# Fitting a helical minibinder to 26S proteasome non-ATPase regulatory subunit 8

How do you cover a patch of leucines and phenylalanines when acidic side chains sit right among them? Nonpolar groups favor burial, while carboxylates need water or a polar partner. That is the problem at this site on 26S proteasome non-ATPase regulatory subunit 8 from Eumalacostraca, of which the sequence here may be a single domain.

Target: MYELLGLDLLCLLAQNKVGEFHTTLEHLPPPAVTDNVYIRHPVAMEQYLMEGAYNKIYLAKGEVPAEGYKFFIEELLSTIREDIADCVENAYDRIRPEDIGKMLYLSSTKEILKYCETRGWQVGVGVLS

Starting binder, 63 residues: SSKEKLEKEYEKYSKIFYKLIRRVEKLKKEGSKESEKEAKRAYKEALKILKIAVKILKKILKQ

Folding the sequences together gives this model.
Amino acid sequence: MYELLGLDLLCLLAQNKVGEFHTTLEHLPPPAVTDNVYIRHPVAMEQYLMEGAYNKIYLAKGEVPAEGYKFFIEELLSTIREDIADCVENAYDRIRPEDIGKMLYLSSTKEILKYCETRGWQVGVGVLS
Amino acid sequence: SSKEKLEKEYEKYSKIFYKLIRRVEKLKKEGSKESEKEAKRAYKEALKILKIAVKILKKILKQ
């Protein structure tokens, strides 16, 4: 029963609507927030976001409580990846593709090159415009 | 009975929501420009359905 509510909470995080996230939690019975696996999961994701522990969010893709959670975790990671990429673009003129992969949580050369193409980053000696 | 009607309505929207999400995933795998546009439309509809389902759930929880 709480499965779709948990998905809504993840969706709010992916949209950077942290205020609505907390307001939604406030409307729940306290036992649901503490004991329900479908609600505890997005609460943990929000904590990881506040800590900047993005690696823990990436790892959470492998252990989800229900169908659809992986999809919205991927949406959340896409938002985080864009934020990190903006910071990288502002901080660096050149960076190695392997370092980009580690920072953006992209696991293969194909993914890295595809992402660089999407951002308009030129791939040559280094990566970036 | 009123709670039972709300629970049946919730399950209806839950099924619609998951059908839309699976459609979005399929369209993203196809990768064409047209498929991606349709995936965005299906995703927006899925979010509308999710909000409806959550509103129904909140009514159930007040009972």

The binder sets two helices against target residues including L4, L5, L7, F71 and F72, and the acids E3, D8, E67 and E75. Every structure here is predicted, and every binding verdict is computed from those structures rather than measured. Each step alters the incumbent, meaning the best design so far.

## Step 1: F17H/Y18A/K51H

Predicted binding after F17H/Y18A/K51H is far worse than that of the incumbent, here the starting design. On binder helix 1, F17 covers target L4, L7 and F72, while Y18 lies against L4 and L7 and hydrogen-bonds to E3 and the E67 backbone. On helix 2, K51 pairs with target D8. The variant has no reliable docked structure. Losing nonpolar surface and a positive charge together is a plausible cause.

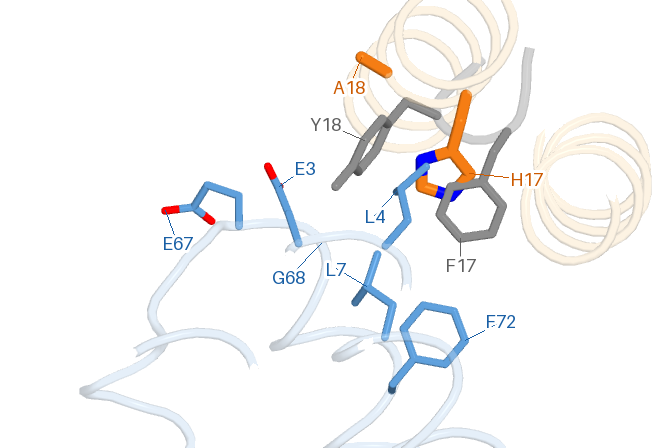
Y18A and F17H near target E3, L4, L7, E67 and F72, with old side chains gray, new ones orange and target residues blue. Here and below, any dashes link polar atoms that lie close in one sampled model; only those that persist from model to model count as bonds in the text.

## Step 2: F17R/Y18V/L50F

When it comes to F17R/Y18V/L50F, modelled binding gets much worse, and again no trustworthy pose emerges. Arginine would bring charge to a nonpolar patch, valine has little of tyrosine's reach, and phenylalanine adds bulk where binder L50 meets target L4 and D8. Any of these could be responsible.

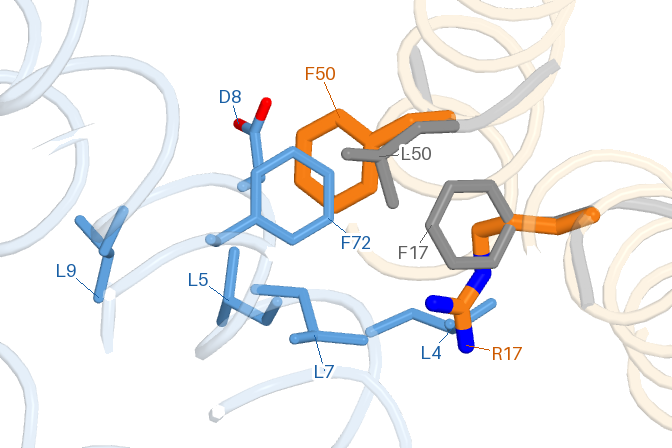
L50F and F17R, laid onto the earlier design's pose, near target L4, L7, D8 and F72.

## Step 3: Y18K/R22N

With Y18K/R22N, predicted affinity falls. Binder K18 forms a salt bridge with target E3 but gives up tyrosine's packing and hydrogen bonds. Next along helix 1, N22 loses the bridge that arginine makes to target E67. The new ion pair apparently cannot cover these combined losses.

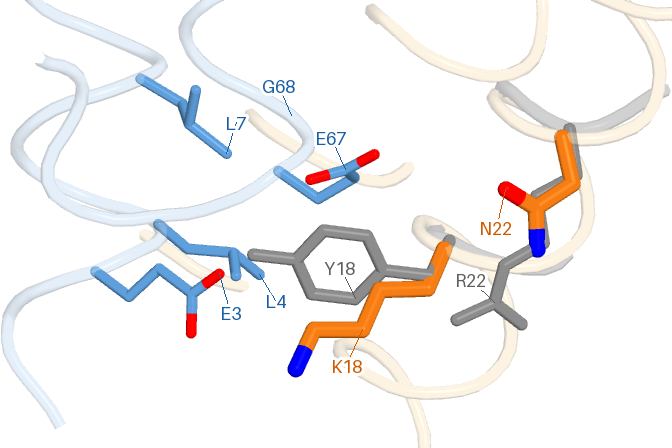
Y18K and R22N beside target E3, L4, L7 and E67.

## Step 4: K28R/L47I

Computed affinity following K28R/L47I increases relative to the incumbent. On helix 1, R28 keeps lysine's salt bridge to target E75 and also rests against F71, which suits the flat, charged guanidinium group. On helix 2, I47 touches target F72 as leucine does. The contacts point toward arginine, but neither change is tested alone. Both carry forward.

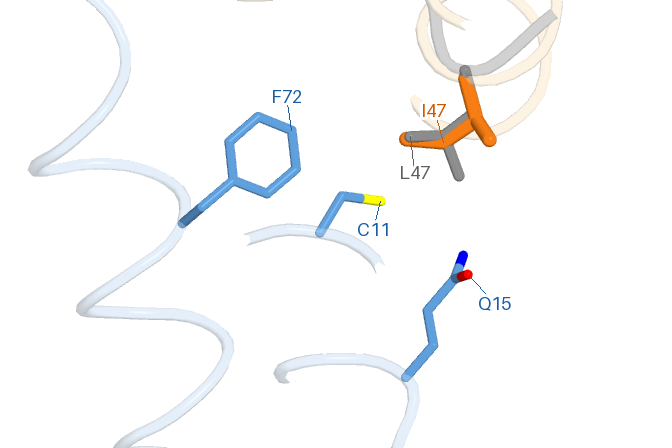
L47I near target C11, Q15 and F72.

## Step 5: R28A

The R28A variant is predicted to be less able to bind. Alanine reaches neither target F71 nor E75. Elsewhere, binder I21 loses target F72, L50 picks up L7, and binder E25 sits close to the like-charged target E67. This single change supports a role for the arginine side chain, though it cannot separate charge from packing. R28 stays.

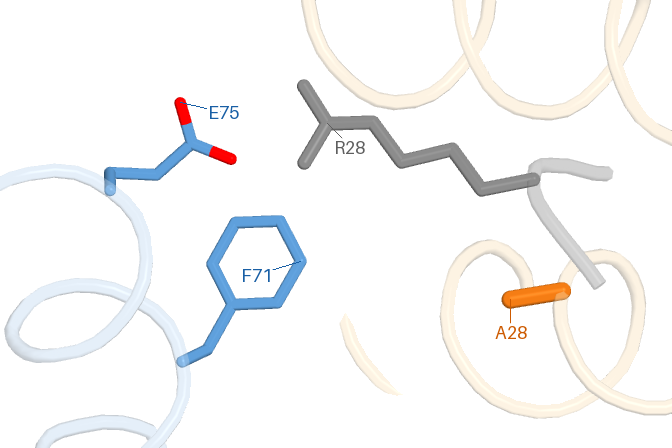
R28A opposite target F71 and E75.

## Step 6: Y43A

Applied to the incumbent, Y43A is roughly binding-neutral in the model. Alanine at this helix 2 position still touches target F71. Binder I21 loses F72, and E25 and R28 come off F71, while L50 gains L7 and F72, and R22 packs against E67. The ring seems dispensable, perhaps because neighbors compensate. The incumbent is kept.

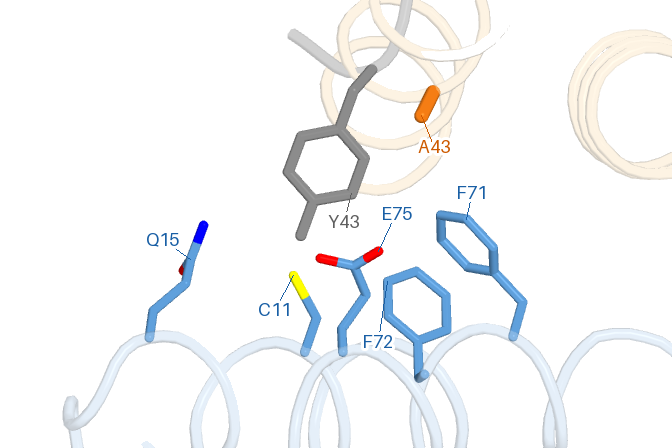
Y43A near target F71, F72 and E75.

## Step 7: K58F

Predicted binding after K58F is better than the incumbent's. The lysine, late in binder helix 2, has no lasting target contact. Phenylalanine reaches target L5, T24, H27 and L28, extending the interface. With nothing else changed, the gain belongs to this substitution, most likely through burial of the ring against a largely nonpolar patch. F58 carries forward.

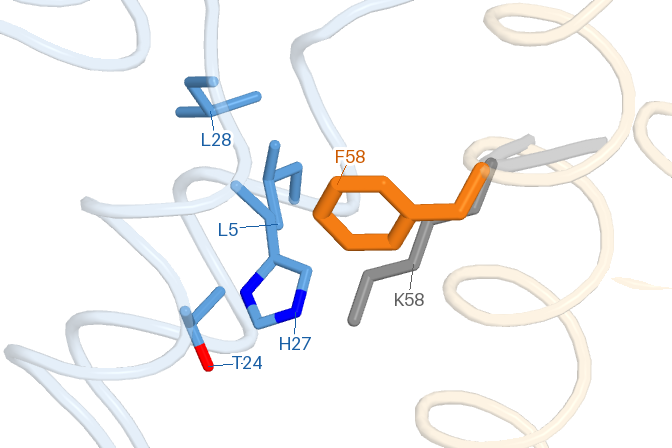
K58F against target L5, T24, H27 and L28.

## Step 8: V24A/Y43K/A53I

For V24A/Y43K/A53I, modelled binding gets better. Binder A24 retains valine's contact with target F71. K43 gives up tyrosine's contact with F72 but still lies along F71 and adds a salt bridge to E75. On helix 2, I53 packs against target L4, which alanine only grazes.

The new bridge and packing plausibly outweigh the losses, which include binder Y18's hydrogen bonds and I47's contact with target F72. Credit cannot be divided, and all three changes join the incumbent.

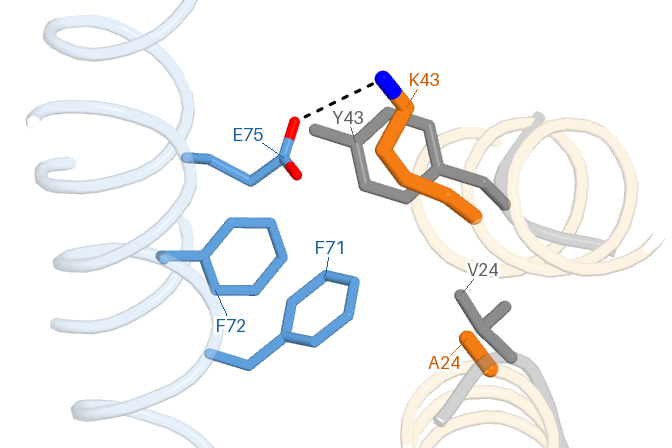
Y43K and V24A around target F71, F72 and E75.

## Step 9: L61I

With L61I, predicted affinity stays about where it is. Near the end of binder helix 2, leucine only brushes target Y2, L5, L28 and P29, while isoleucine settles against P29. This peripheral position seems indifferent to the branching, and L61 remains.

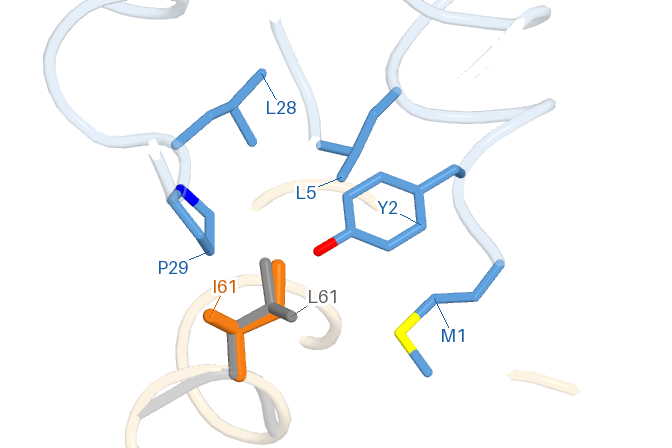
L61I near target Y2, L5, L28 and P29.

## Step 10: Y18L/R28S/K43Y

Computed affinity following Y18L/R28S/K43Y decreases sharply. Binder L18 does not maintain tyrosine's contacts with target L4, L7 and E67, so hydrophobicity alone may not suffice there. S28 loses F71 and E75, and Y43 keeps only F71, leaving E75 without a salt bridge. Binder F17, I21 and A24 also shed contacts with the target phenylalanines, suggesting wider loosening, although I47 regains F72.

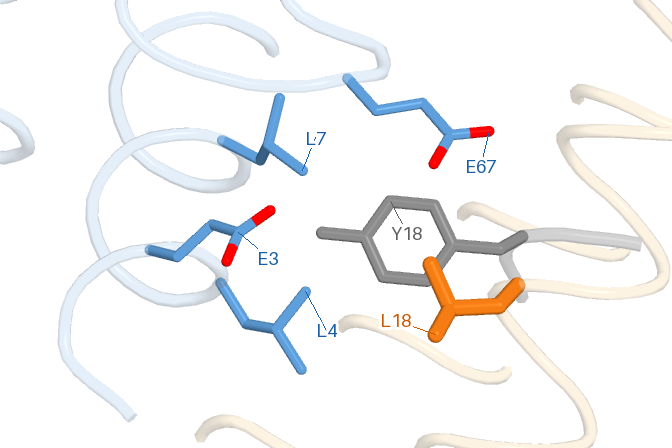
Y18L beside target E3, L4, L7 and E67.

## Step 11: F17L/K51L/I53V

The F17L/K51L/I53V variant is expected to bind less well. Binder L17 keeps target L4 but no longer spans to L7 and F72, and L51 cannot replace the salt bridge to D8. V53 still touches L4. Binder I21 also loses F72, while L50 gains C11. The smaller residue at 17 and the missing charge are the likeliest causes.

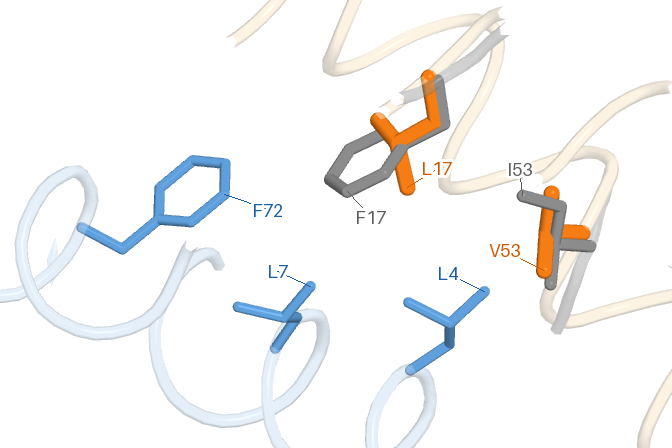
F17L and I53V near target L4, L7 and F72.

## Step 12: Y18D/R28A/F58V

Applied to the incumbent, Y18D/R28A/F58V strongly disfavors predicted binding. Binder D18 makes no stable contact and brings negative charge toward an acidic region. A28 loses target F71 and E75, and V58 retains only H27 from the patch that phenylalanine covers. The bridge from binder R22 to target E67 disappears too. Weakening separate parts of the interface together probably explains the size of the drop.

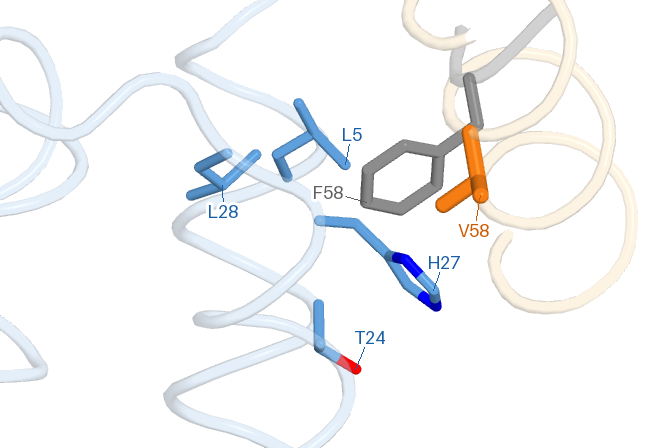
F58V against target L5, T24, H27 and L28.

## Step 13: E36L/K43L/I53G

Predicted binding after E36L/K43L/I53G is worse than the incumbent's. Binder E36, on helix 2, scarcely meets target K114, and leucine finds no partner there. L43 packs against target F71 and F72 but forfeits the E75 bridge. G53 only grazes target L4, and glycine also tends to destabilize helices. Binder Y18 shifts from L4 to E3, while S14 picks up L4. The changes at 43 and 53 look the more costly.

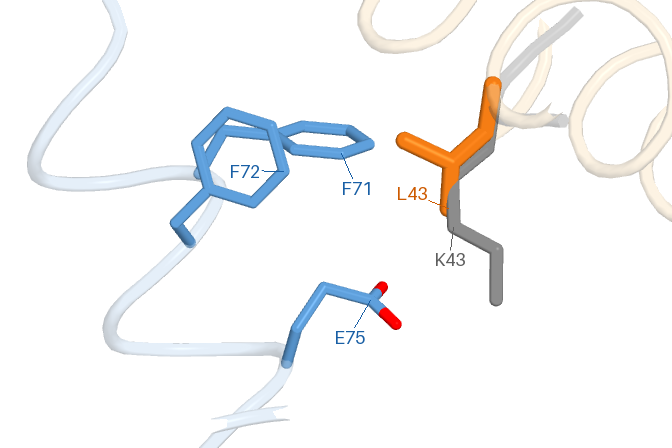
K43L near target F71, F72 and E75.

## Step 14: L50Y

When it comes to L50Y, modelled binding gets far worse. Binder L50 sits mid-interface against target D8, and with tyrosine there the complex cannot be modelled with confidence. No new contacts can be read, but crowding is a reasonable inference, consistent with the phenylalanine-containing variant in step 2.

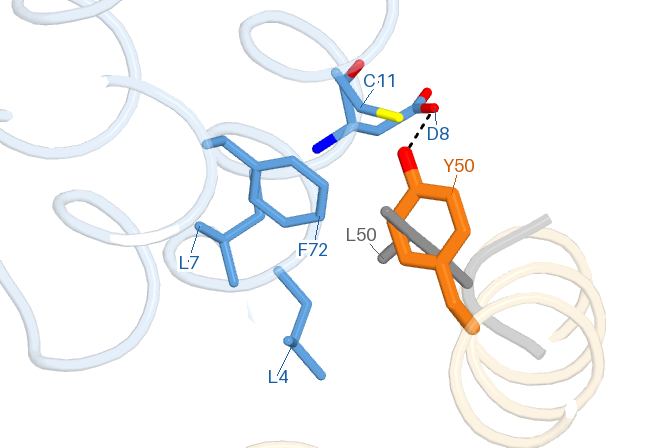
L50Y among target L4, L7, D8, C11 and F72.

## Step 15: R22A/K43P

With R22A/K43P, predicted affinity falls steeply. Binder A22 loses the salt bridge to target E67, and P43 loses the one to E75 while still touching F71. Y18 recovers its hydrogen bond to target E3. Proline lacks a backbone NH and may distort helix 2, so the drop need not reflect charge alone.

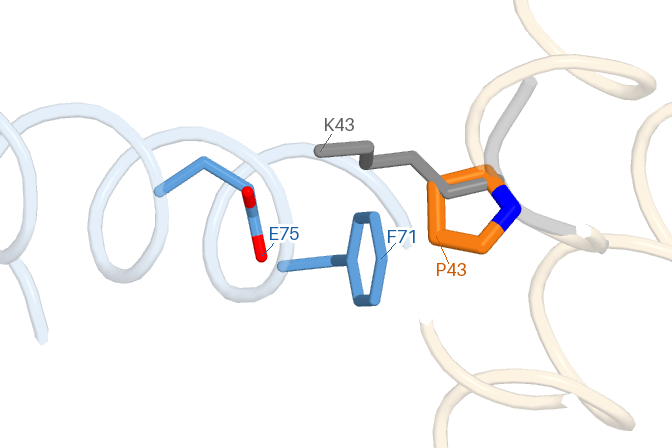
K43P beside target F71 and E75.

## Step 16: I21T

Computed affinity following I21T decreases greatly. On binder helix 1, isoleucine contacts both target F71 and F72, whereas threonine keeps only F71. Binder R28 also leaves F71, and Y18 regains its bond to E3. Since step 6 tolerates losing the contact between I21 and F72, the larger problem is probably placing a smaller, polar side chain against the aromatic rings.

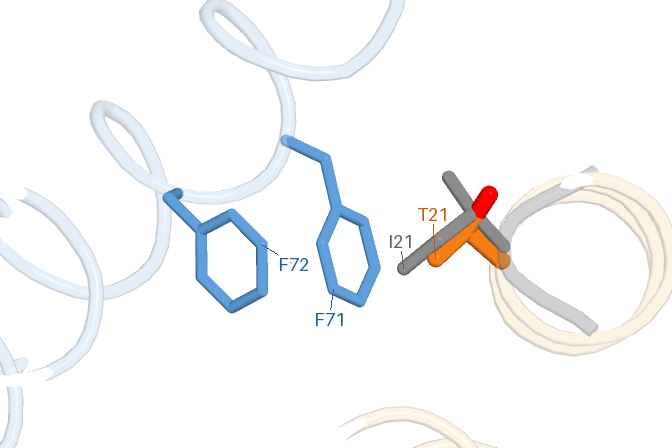
I21T against target F71 and F72.

## Step 17: Y10L

The Y10L variant is predicted to bind about as well as the incumbent. Early in binder helix 1, tyrosine lies against target M1 and L4, while leucine only skims L4. This edge packing apparently contributes little. With no clear gain, Y10 stays.

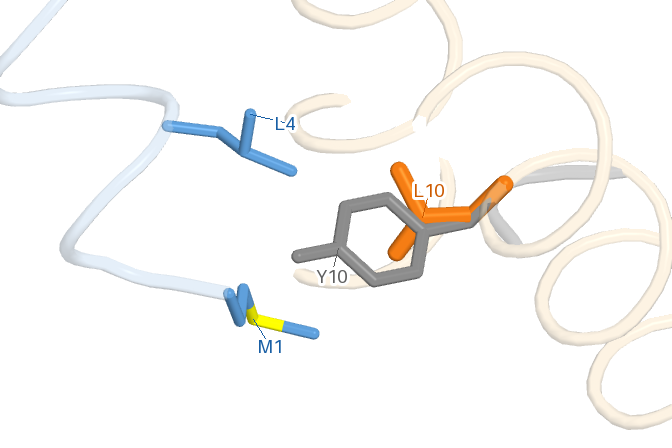
Y10L near target M1 and L4.

## Step 18: I21W/E25D

Applied to the incumbent, I21W/E25D heavily disfavors modelled binding. Binder W21 contacts target G68 instead of F71 and F72, suggesting that the indole does not fit isoleucine's space. D25 loses glutamate's packing on F71 and lies near target E67, where repulsion is likely. Binder Y10, F17 and Y18 also lose packing, and new contacts, including a bridge from R28 to target E74, do not appear to compensate.

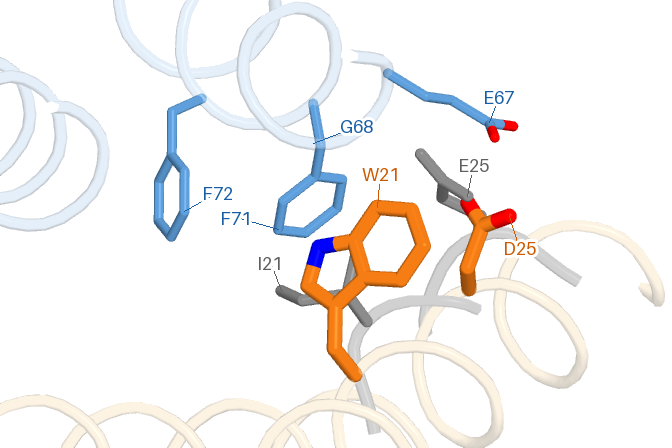
I21W and E25D around target E67, G68, F71 and F72.

## What this target wants from a binder

The best design is the incumbent from step 8, carrying V24A/K28R/Y43K/L47I/A53I/K58F. It is predicted to bind far better than the start, with a confidently modelled interface.

Final binder: SSKEKLEKEYEKYSKIFYKLIRRAEKLRKEGSKESEKEAKRAKKEAIKILKIIVKILFKILKQ

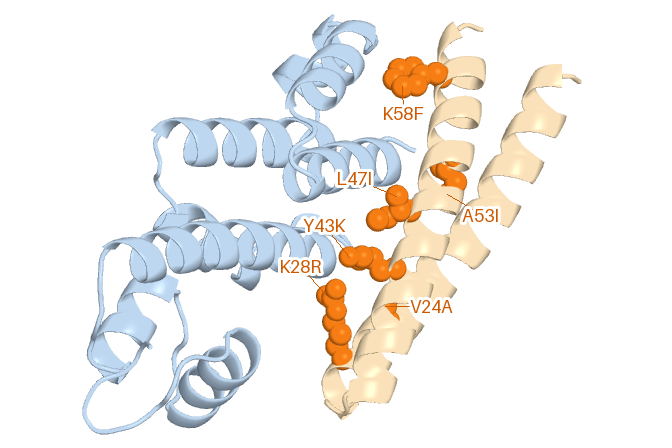
The whole final complex, with the target pale blue, the binder pale orange and side chains that differ from the start as orange spheres.

The predictions favor a closely fitted nonpolar center. Binder I21 suits target F71 and F72, and binder position 50, beside target D8, favors leucine over an aromatic. Binder F17 and Y18 cover target L4 and L7, and every variant replacing either fares worse, though always alongside other changes. Binder F58, against target L5, T24, H27 and L28, is the one gain traced to a single change. I53, V54 and L57 complete the packing over target L4 and L5.

Around that center, the models favor long, positive side chains: binder R28 and K43 for target E75, R22 for E67, and K51 for D8. Only R28 is supported by its own single change, and position 43 accepts alanine in place of tyrosine. Binder positions 10 and 61 tolerate the nonpolar swaps tried.

The predictions argue against polar or oversized residues at binder position 21 and aromatics at 50. More tentatively, they discourage aspartate near target E67, proline or glycine within helix 2, and trading salt bridges for extra hydrophobic side chains.